The starting design is a 69-residue minibinder modelled against a carbon-nitrogen hydrolase from Micromonosporaceae. Its third strand pairs with the target's first strand through backbone hydrogen bonds, its helix lies across a largely hydrophobic sheet, and its second strand meets the end of the target chain.

Target, possibly one domain of the enzyme: MMRVAACQTEEIFGDVGAAVRVVHDFAGCTEAAGSDLLLFPECFLQGYLVTEEHVRGQALAVGSPECDEVLARLAGIRPMLVFGMIERDGGAFYNTALVVAGGRVLGRYRKMFLTAGETVFTAGRDYPVFDCGTI

Starting design: GKRRKETLTLTATKDDDGNYVFRISDPDFPDEKALAWLLTLLAAVVVFILEDAEDDRQVFEVDIYTDEV

Structure prediction before any mutation:
Amino acid sequence: MMRVAACQTEEIFGDVGAAVRVVHDFAGCTEAAGSDLLLFPECFLQGYLVTEEHVRGQALAVGSPECDEVLARLAGIRPMLVFGMIERDGGAFYNTALVVAGGRVLGRYRKMFLTAGETVFTAGRDYPVFDCGTI
Amino acid sequence: GKRRKETLTLTATKDDDGNYVFRISDPDFPDEKALAWLLTLLAAVVVFILEDAEDDRQVFEVDIYTDEV
Repeated sequence: MMRVAACQTEEIFGDVGAAVRVVHDFAGCTEAAGSDLLLFPECFLQGYLVTEEHVRGQALAVGSPECDEVLARLAGIRPMLVFGMIERDGGAFYNTALVVAGGRVLGRYRKMFLTAGETVFTAGRDYPVFDCGTI
Repeated sequence: GKRRKETLTLTATKDDDGNYVFRISDPDFPDEKALAWLLTLLAAVVVFILEDAEDDRQVFEVDIYTDEV
């Protein structure tokens, strides 16, 4: 069994530094400190605004110096982190869930089933199928 | 501000076709969109957990914290 803490917080637009501070504040919470995983919302790092201007201006590429700086600022956090990130990869943009531990990217999931308003993003392809059961 | 906490249990199972199936144990969870994103995040993790272990099942106990101000 894994213990998970999910943070539902208000949007922070275009201020990655503030988003990182929210991660640190949540990780410092007594209840979150006992967790194996900390989860953060869709497009959390940059804010959920799916306009071309925002996405193009705010996207981060995994392996870029800018992304490496964000990861370095998260490296001291003990639980594994999973957060939404507006991601750039070449000429394409993705709505990404990034899996991070110890300042390192362990994996990612690119949203496969985009909504009608998310045309700026490219659909992801590597995706397990789920069945939610009862809801 | 204050934080509200809601707790639920999710079970991830890898089926014979290699798909990950999630089941929620709390039928009272009210927000389908929050649940969908939660499942998306856990799917991103479960590949590493189930691929490393010989078990085909992982249980998650999830506390959801909502800021009220």

Every structure and every effect on binding here is a computed prediction, not a measurement. Each design is compared with the parent sequence, meaning the best one so far. Target residues are marked as such, and all others belong to the binder.

Design 1. Is there any binding benefit from Y20->F with I64->V?

Result: None; the pair is a predicted liability. Y20, in the second strand, rests against target P128, whereas phenylalanine finds no lasting partner. Position 64, in the third strand, only grazes target A6 and Q8 either way. The lost proline contact may be the cost, though neither mutation is tested alone.

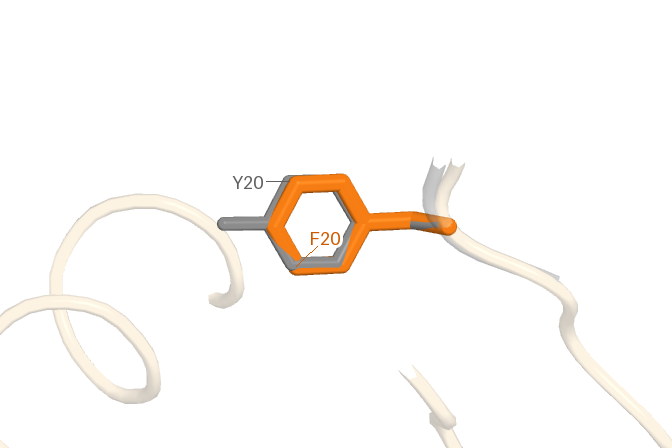
Y20->F, with the old binder laid onto the new pose, the old side chain gray and the new one orange; target residues, blue in close-ups, are too distant to appear. In every panel, a dashed line is a polar contact in that particular model; the text follows the consensus of the predictions, so the two can differ.

Design 2. After F60->I and Y65->E, how well does this binder bind?

Result: Probably far less well than before. In the parent's third strand, F60 sits against target M2, V4 and L37, and Y65 against target A5, F26 and E31. The variant cannot be placed reliably, so its contacts are unknown. Removing both rings plausibly takes away much of the strand's hydrophobic grip.

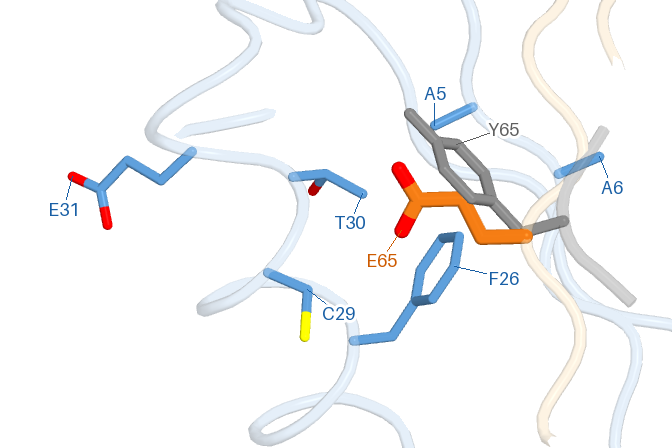
Y65->E, shown with target A5, F26, T30 and E31.

Design 3. How does the variant with V59->L and E61->Y bind compared with the parent sequence?

Result: It is predicted to bind far more weakly. Both third-strand positions keep their backbone hydrogen bonds, but the salt bridge from E61 to target R3 gives way to simple packing. The binder's K5 also ends up near that arginine, so an attraction may have been traded for a repulsion.

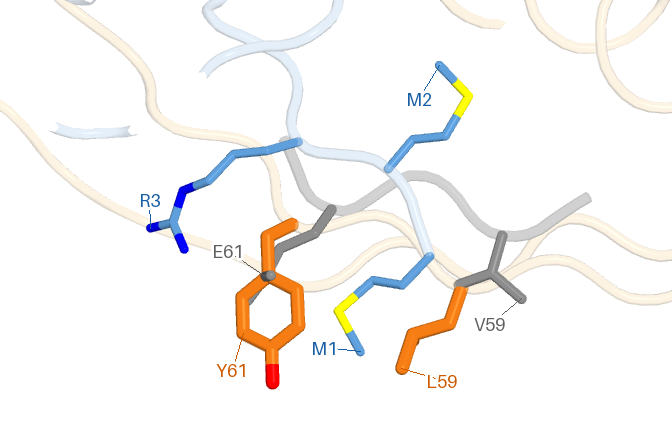
V59->L and E61->Y, shown with target M1, M2 and R3.

Design 4. True or false: the variant with F60->G and Y65->F binds less tightly than the parent sequence?

Result: True, and by a large predicted margin. F65 keeps the tyrosine's contacts, but G60 only brushes target M1 and M2, and neighbouring Q58 and V59 lose packing too. Glycine is the likelier cause, since it leaves a hydrophobic patch uncovered and tends to destabilize strands.

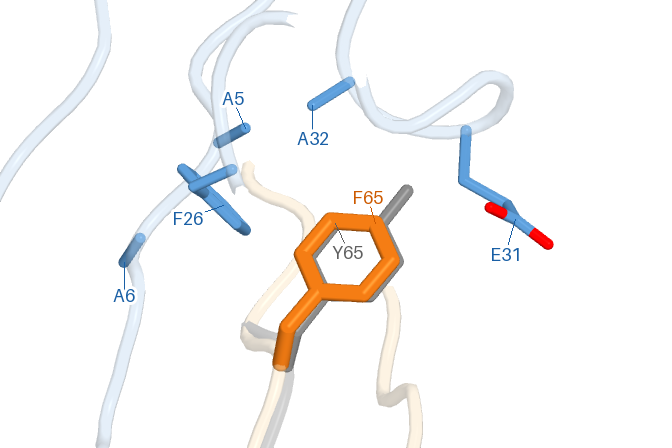
Y65->F, shown with target A5, A6, F26 and E31.

Design 5. What do R3->Y and L39->V do to the binder's affinity for the target?

Result: They raise the predicted affinity. In the first strand, R3 hardly reaches target F26 and C29, while tyrosine settles against both and against target T9. A ring probably suits this mostly nonpolar patch better than a charge does. In the helix, position 39 moves from target C132 to target F130, and F48 and I49 also change partners. Either mutation could be responsible, and both enter the parent sequence.

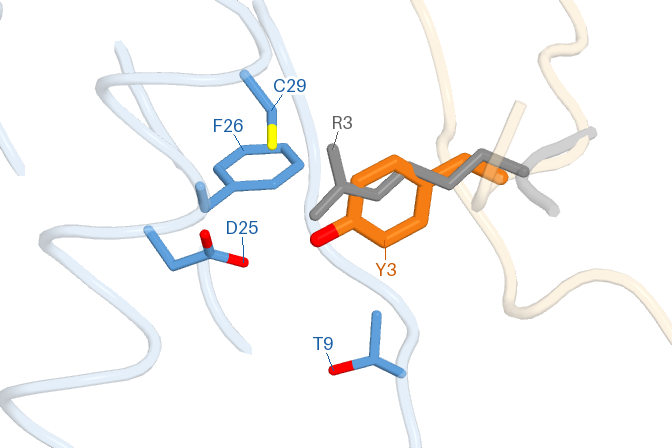
R3->Y, shown with target T9, D25, F26 and C29.

Design 6. Is there any binding benefit from N19->L with V62->F?

Result: None; the predicted loss is large. In the second strand, N19 touches target V129, which leucine lets go. In the third, F62 keeps the valine's contact with target V4 and also reaches target L39, while helix residues F48 and I49 lose contacts. The larger ring may crowd the helix, although its effect cannot be separated from the leucine's.

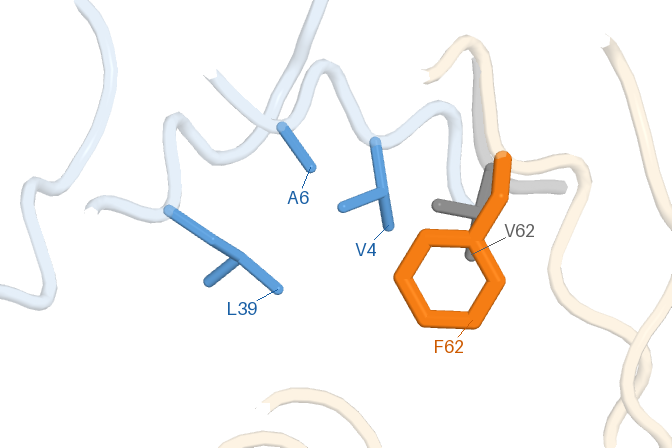
V62->F, shown with target V4, A6 and L39.

Design 7. After V21->Y and F22->R, how well does this binder bind?

Result: Probably less well than before. V21 lies against target D131, while F22 meets target F130 and makes backbone hydrogen bonds with target D131 and G133. Neither replacement holds a stable contact, which suggests that this stretch of the second strand has loosened from the target.

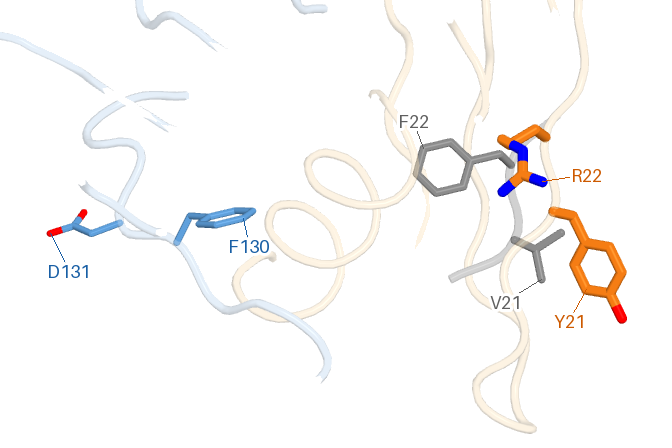
V21->Y and F22->R, shown with target F130 and D131.

Design 8. How does the variant with I24->V and W37->E bind compared with the parent sequence?

Result: It is predicted to bind about equally, so the parent stays. In the helix, W37 contacts target P41, E42 and A97 and hydrogen-bonds to the backbone of target F40. Glutamate still touches target P41 and E42 and bonds to the latter's backbone, at the price of bringing like charges together. In the second strand, position 24 exchanges a backbone bond with target I135 for contact with target T134. Gains and losses may cancel.

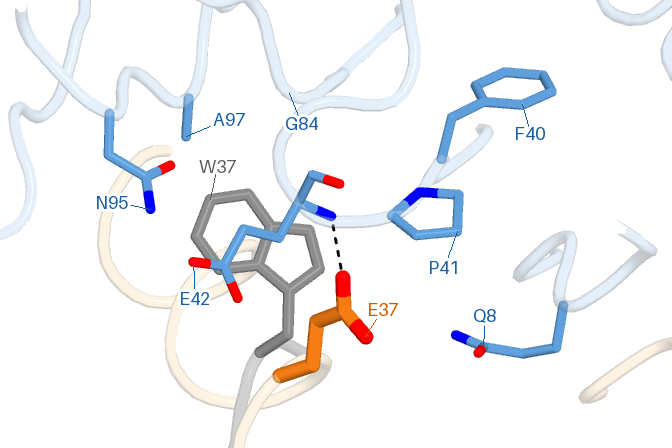
W37->E, shown with target F40, P41, E42 and A97.

Design 9. What do W37->E and F48->L do to the binder's affinity for the target?

Result: They are predicted to raise it. E37 behaves as in design 8. Further along the helix, F48 lies over target G107 and R108, whereas leucine nestles among target V99, L106 and G107. That more aliphatic setting may explain the gain, though F48->L is not tested alone. Both mutations join the parent sequence.

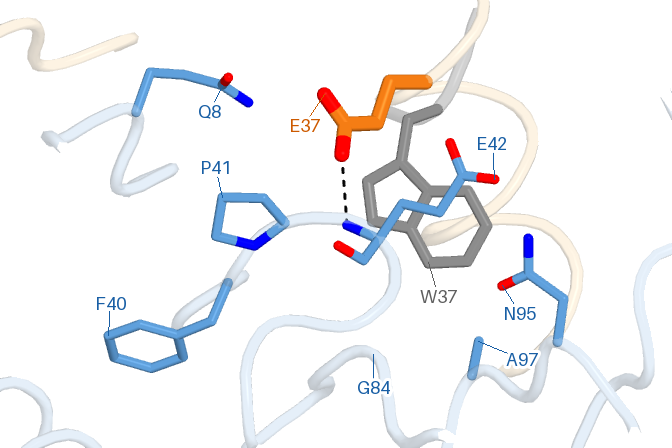
W37->E, shown with target Q8, F40, P41 and E42.

Design 10. Is there any binding benefit from F22->Y with L41->M?

Result: No predicted benefit and no harm, so neither is kept. Position 22 shifts from target V129 to target F130 and gains a backbone bond with target D131. In the helix, methionine keeps the leucine's partners, target L39 and V82, and extends to target P41, E42, F83 and A97. Contacts made by N19, Y20 and A43 disappear, perhaps offsetting that wider reach.

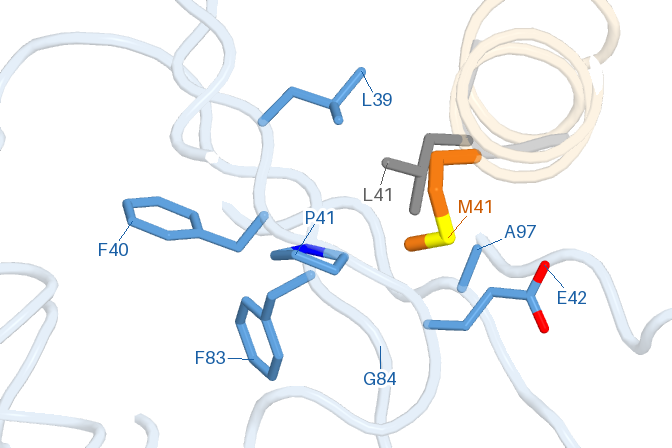
L41->M, shown with target L39, P41, E42, F83 and A97.

Design 11. After R23->K and D63->N, how well does this binder bind?

Result: Probably about as well as before, and the parent stays. Lysine preserves the second strand's positive charge and contact with target I135. In the third strand, position 63 bonds to target V4 and A6 through its backbone, which asparagine does just as aspartate does.

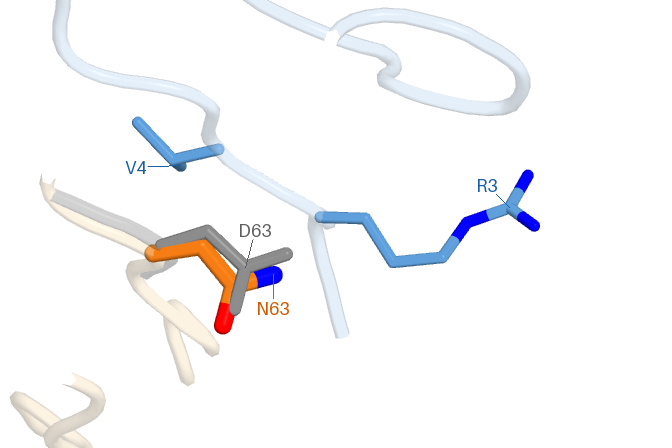
D63->N, shown with target R3 and V4.

Design 12. How does the variant with E37->L and V45->M bind compared with the parent sequence?

Result: It is predicted to bind far more weakly. L37 touches target F40 and P41 but lacks the glutamate's hydrogen bond to target E42. M45, like the valine, meets target L37. The binder shifts as a whole, and N19, Y20 and L42 lose contacts. Either helix change, the missing polar group or the longer side chain, could be behind the movement.

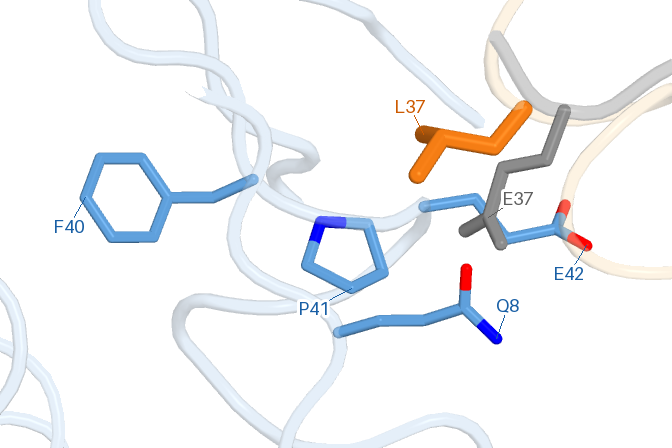
E37->L, shown with target Q8, F40, P41 and E42.

Design 13. True or false: the variant with T11->Y and A44->V binds less tightly than the parent sequence?

Result: False; predicted binding is roughly equal, and neither is kept. In the first strand, tyrosine firms up a glancing contact with target I135. In the helix, V44 retains target Y109 but loses the alanine's contact with target A97. Second-strand contacts also rearrange, with no evident net gain.

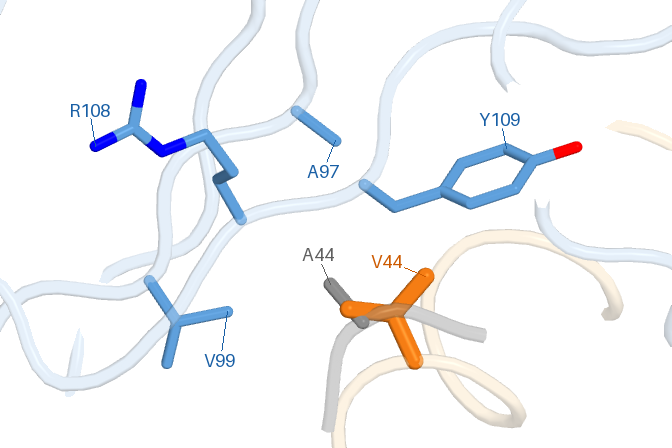
A44->V, shown with target A97, V99, R108 and Y109.

Design 14. What do L35->Y and Y65->Q do to the binder's affinity for the target?

Result: They sharply lower the predicted affinity. Helix position 35, previously unengaged, now reaches target C132. Q65 keeps the backbone bonds and target F26 but gives up target A5 and T30, while Y3 loses target F26 and D67 loses target T9 and E10. A ring at position 65 may hold this whole cluster together.

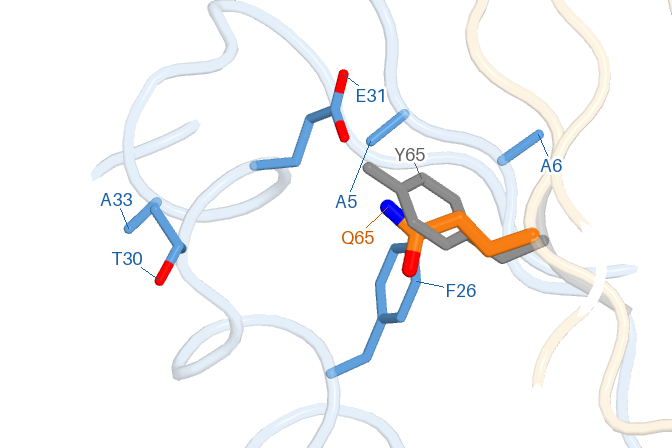
Y65->Q, shown with target A5, A6, F26 and T30.

Design 15. Is there any binding benefit from L35->P with F60->L?

Result: None; binding is expected to weaken. L60 keeps target M2 but no longer reaches target V4. Position 35 has no persistent target contact before or after, yet proline can distort a helix, so both mutations may contribute.

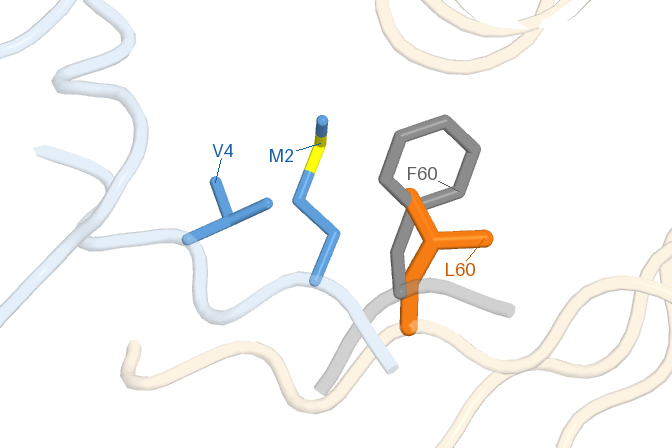
F60->L, shown with target M2 and V4.

Design 16. After V47->L and Y65->F, how well does this binder bind?

Result: Probably about as well as before, so the parent stays. Helix position 47 moves from target Y127 to target Y109 and D126. F65 keeps the backbone bonds and target A5 and F26, exchanging target T30 for target E31. The tyrosine's hydroxyl seems dispensable, which strengthens the suspicion of F60->G in design 4.

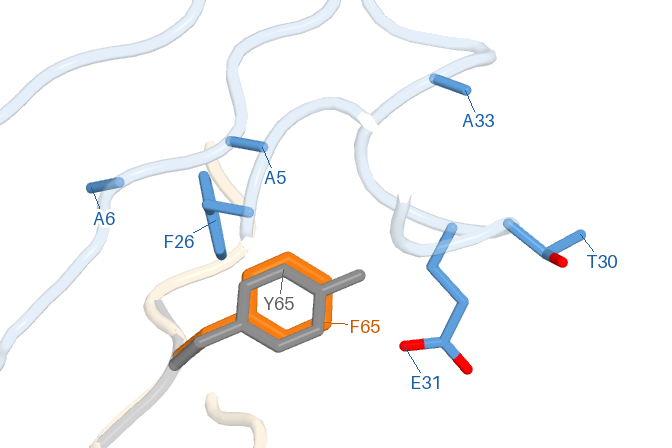
Y65->F, shown with target A5, F26, T30 and E31.

Design 17. How does the variant with T40->S and Q58->E bind compared with the parent sequence?

Result: It is predicted to bind much the same, and neither is kept. Helix position 40 only skims target A97 and Y109 with either side chain. In the third strand, E58 keeps target M2 and adds a hydrogen bond to the backbone of target M1. At a chain end, competition from water may make such a bond worth little.

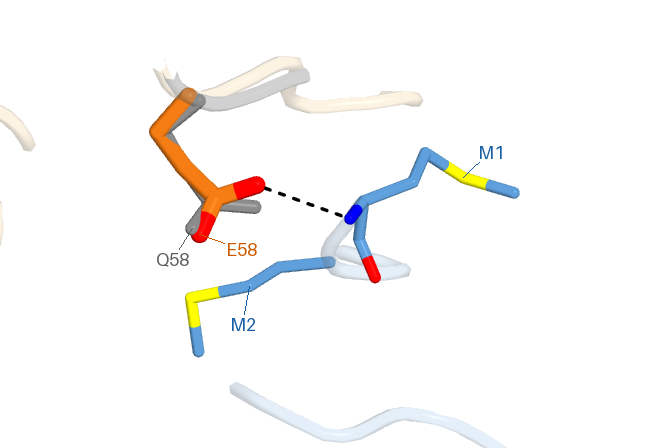
Q58->E, shown with target M1 and M2.

Design 18. True or false: the variant with V47->L and D63->N binds less tightly than the parent sequence?

Result: False; computed binding is roughly equal, and the parent stays. L47 keeps target Y127 and adds target Y109, while N63 preserves the backbone bonds to target V4 and A6. As in designs 11 and 16, these positions appear to accept conservative replacements.

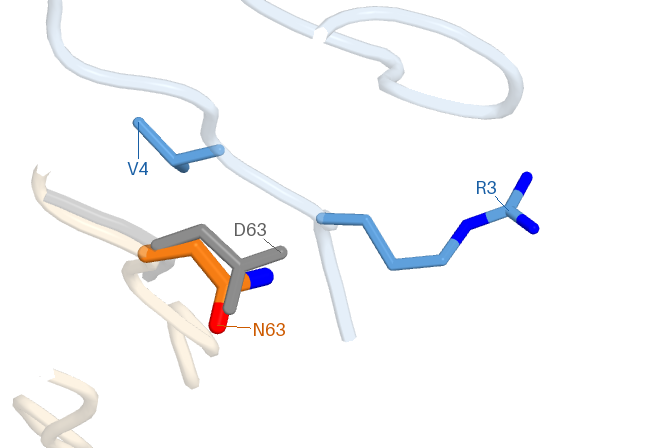
D63->N, shown with target R3 and V4.

The best overall is design 9, which carries R3->Y, W37->E, L39->V and F48->L. It is predicted to bind far better than the starting design, and its interface is modelled with confidence.

Final sequence: GKYRKETLTLTATKDDDGNYVFRISDPDFPDEKALAELVTLLAAVVVLILEDAEDDRQVFEVDIYTDEV

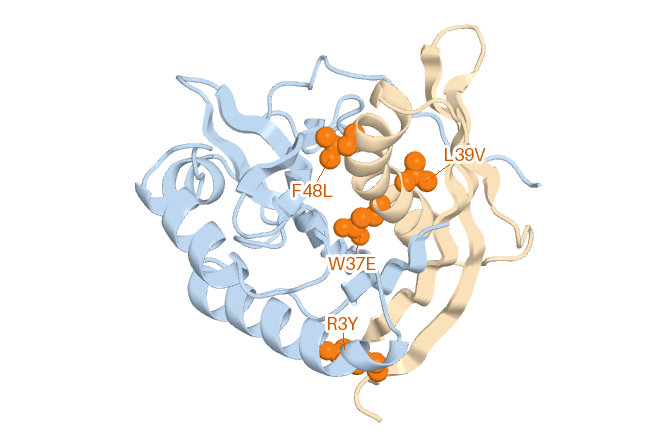
The whole final complex, with the target pale blue, the binder pale orange and side chains that differ from the start as orange spheres.

For this target, the predictions favor a strand that pairs through the backbone at positions 59, 61, 63 and 65, supported by suitable side chains. They prefer phenylalanine at 60 over target M2 and V4, glutamate at 61 opposite target R3, and tyrosine or phenylalanine at 65 beside target F26, with tyrosine at 3 joining the same patch. Along the helix, they favor a side chain at 37 that can hydrogen-bond to the target backbone, and aliphatic residues against the sheet at 41, 44, 45 and 48. In the second strand, they favor keeping N19, Y20 and an aromatic residue at 22. Conservative changes at 23, 40, 47, 58 and 63 appear to matter little.

Because the mutations come in pairs, each single-position preference is an inference. With that caution, the predictions argue against removing the rings at 22, 60 or 65, breaking the salt bridge at 61, enlarging 45 or 62, and placing proline in the helix.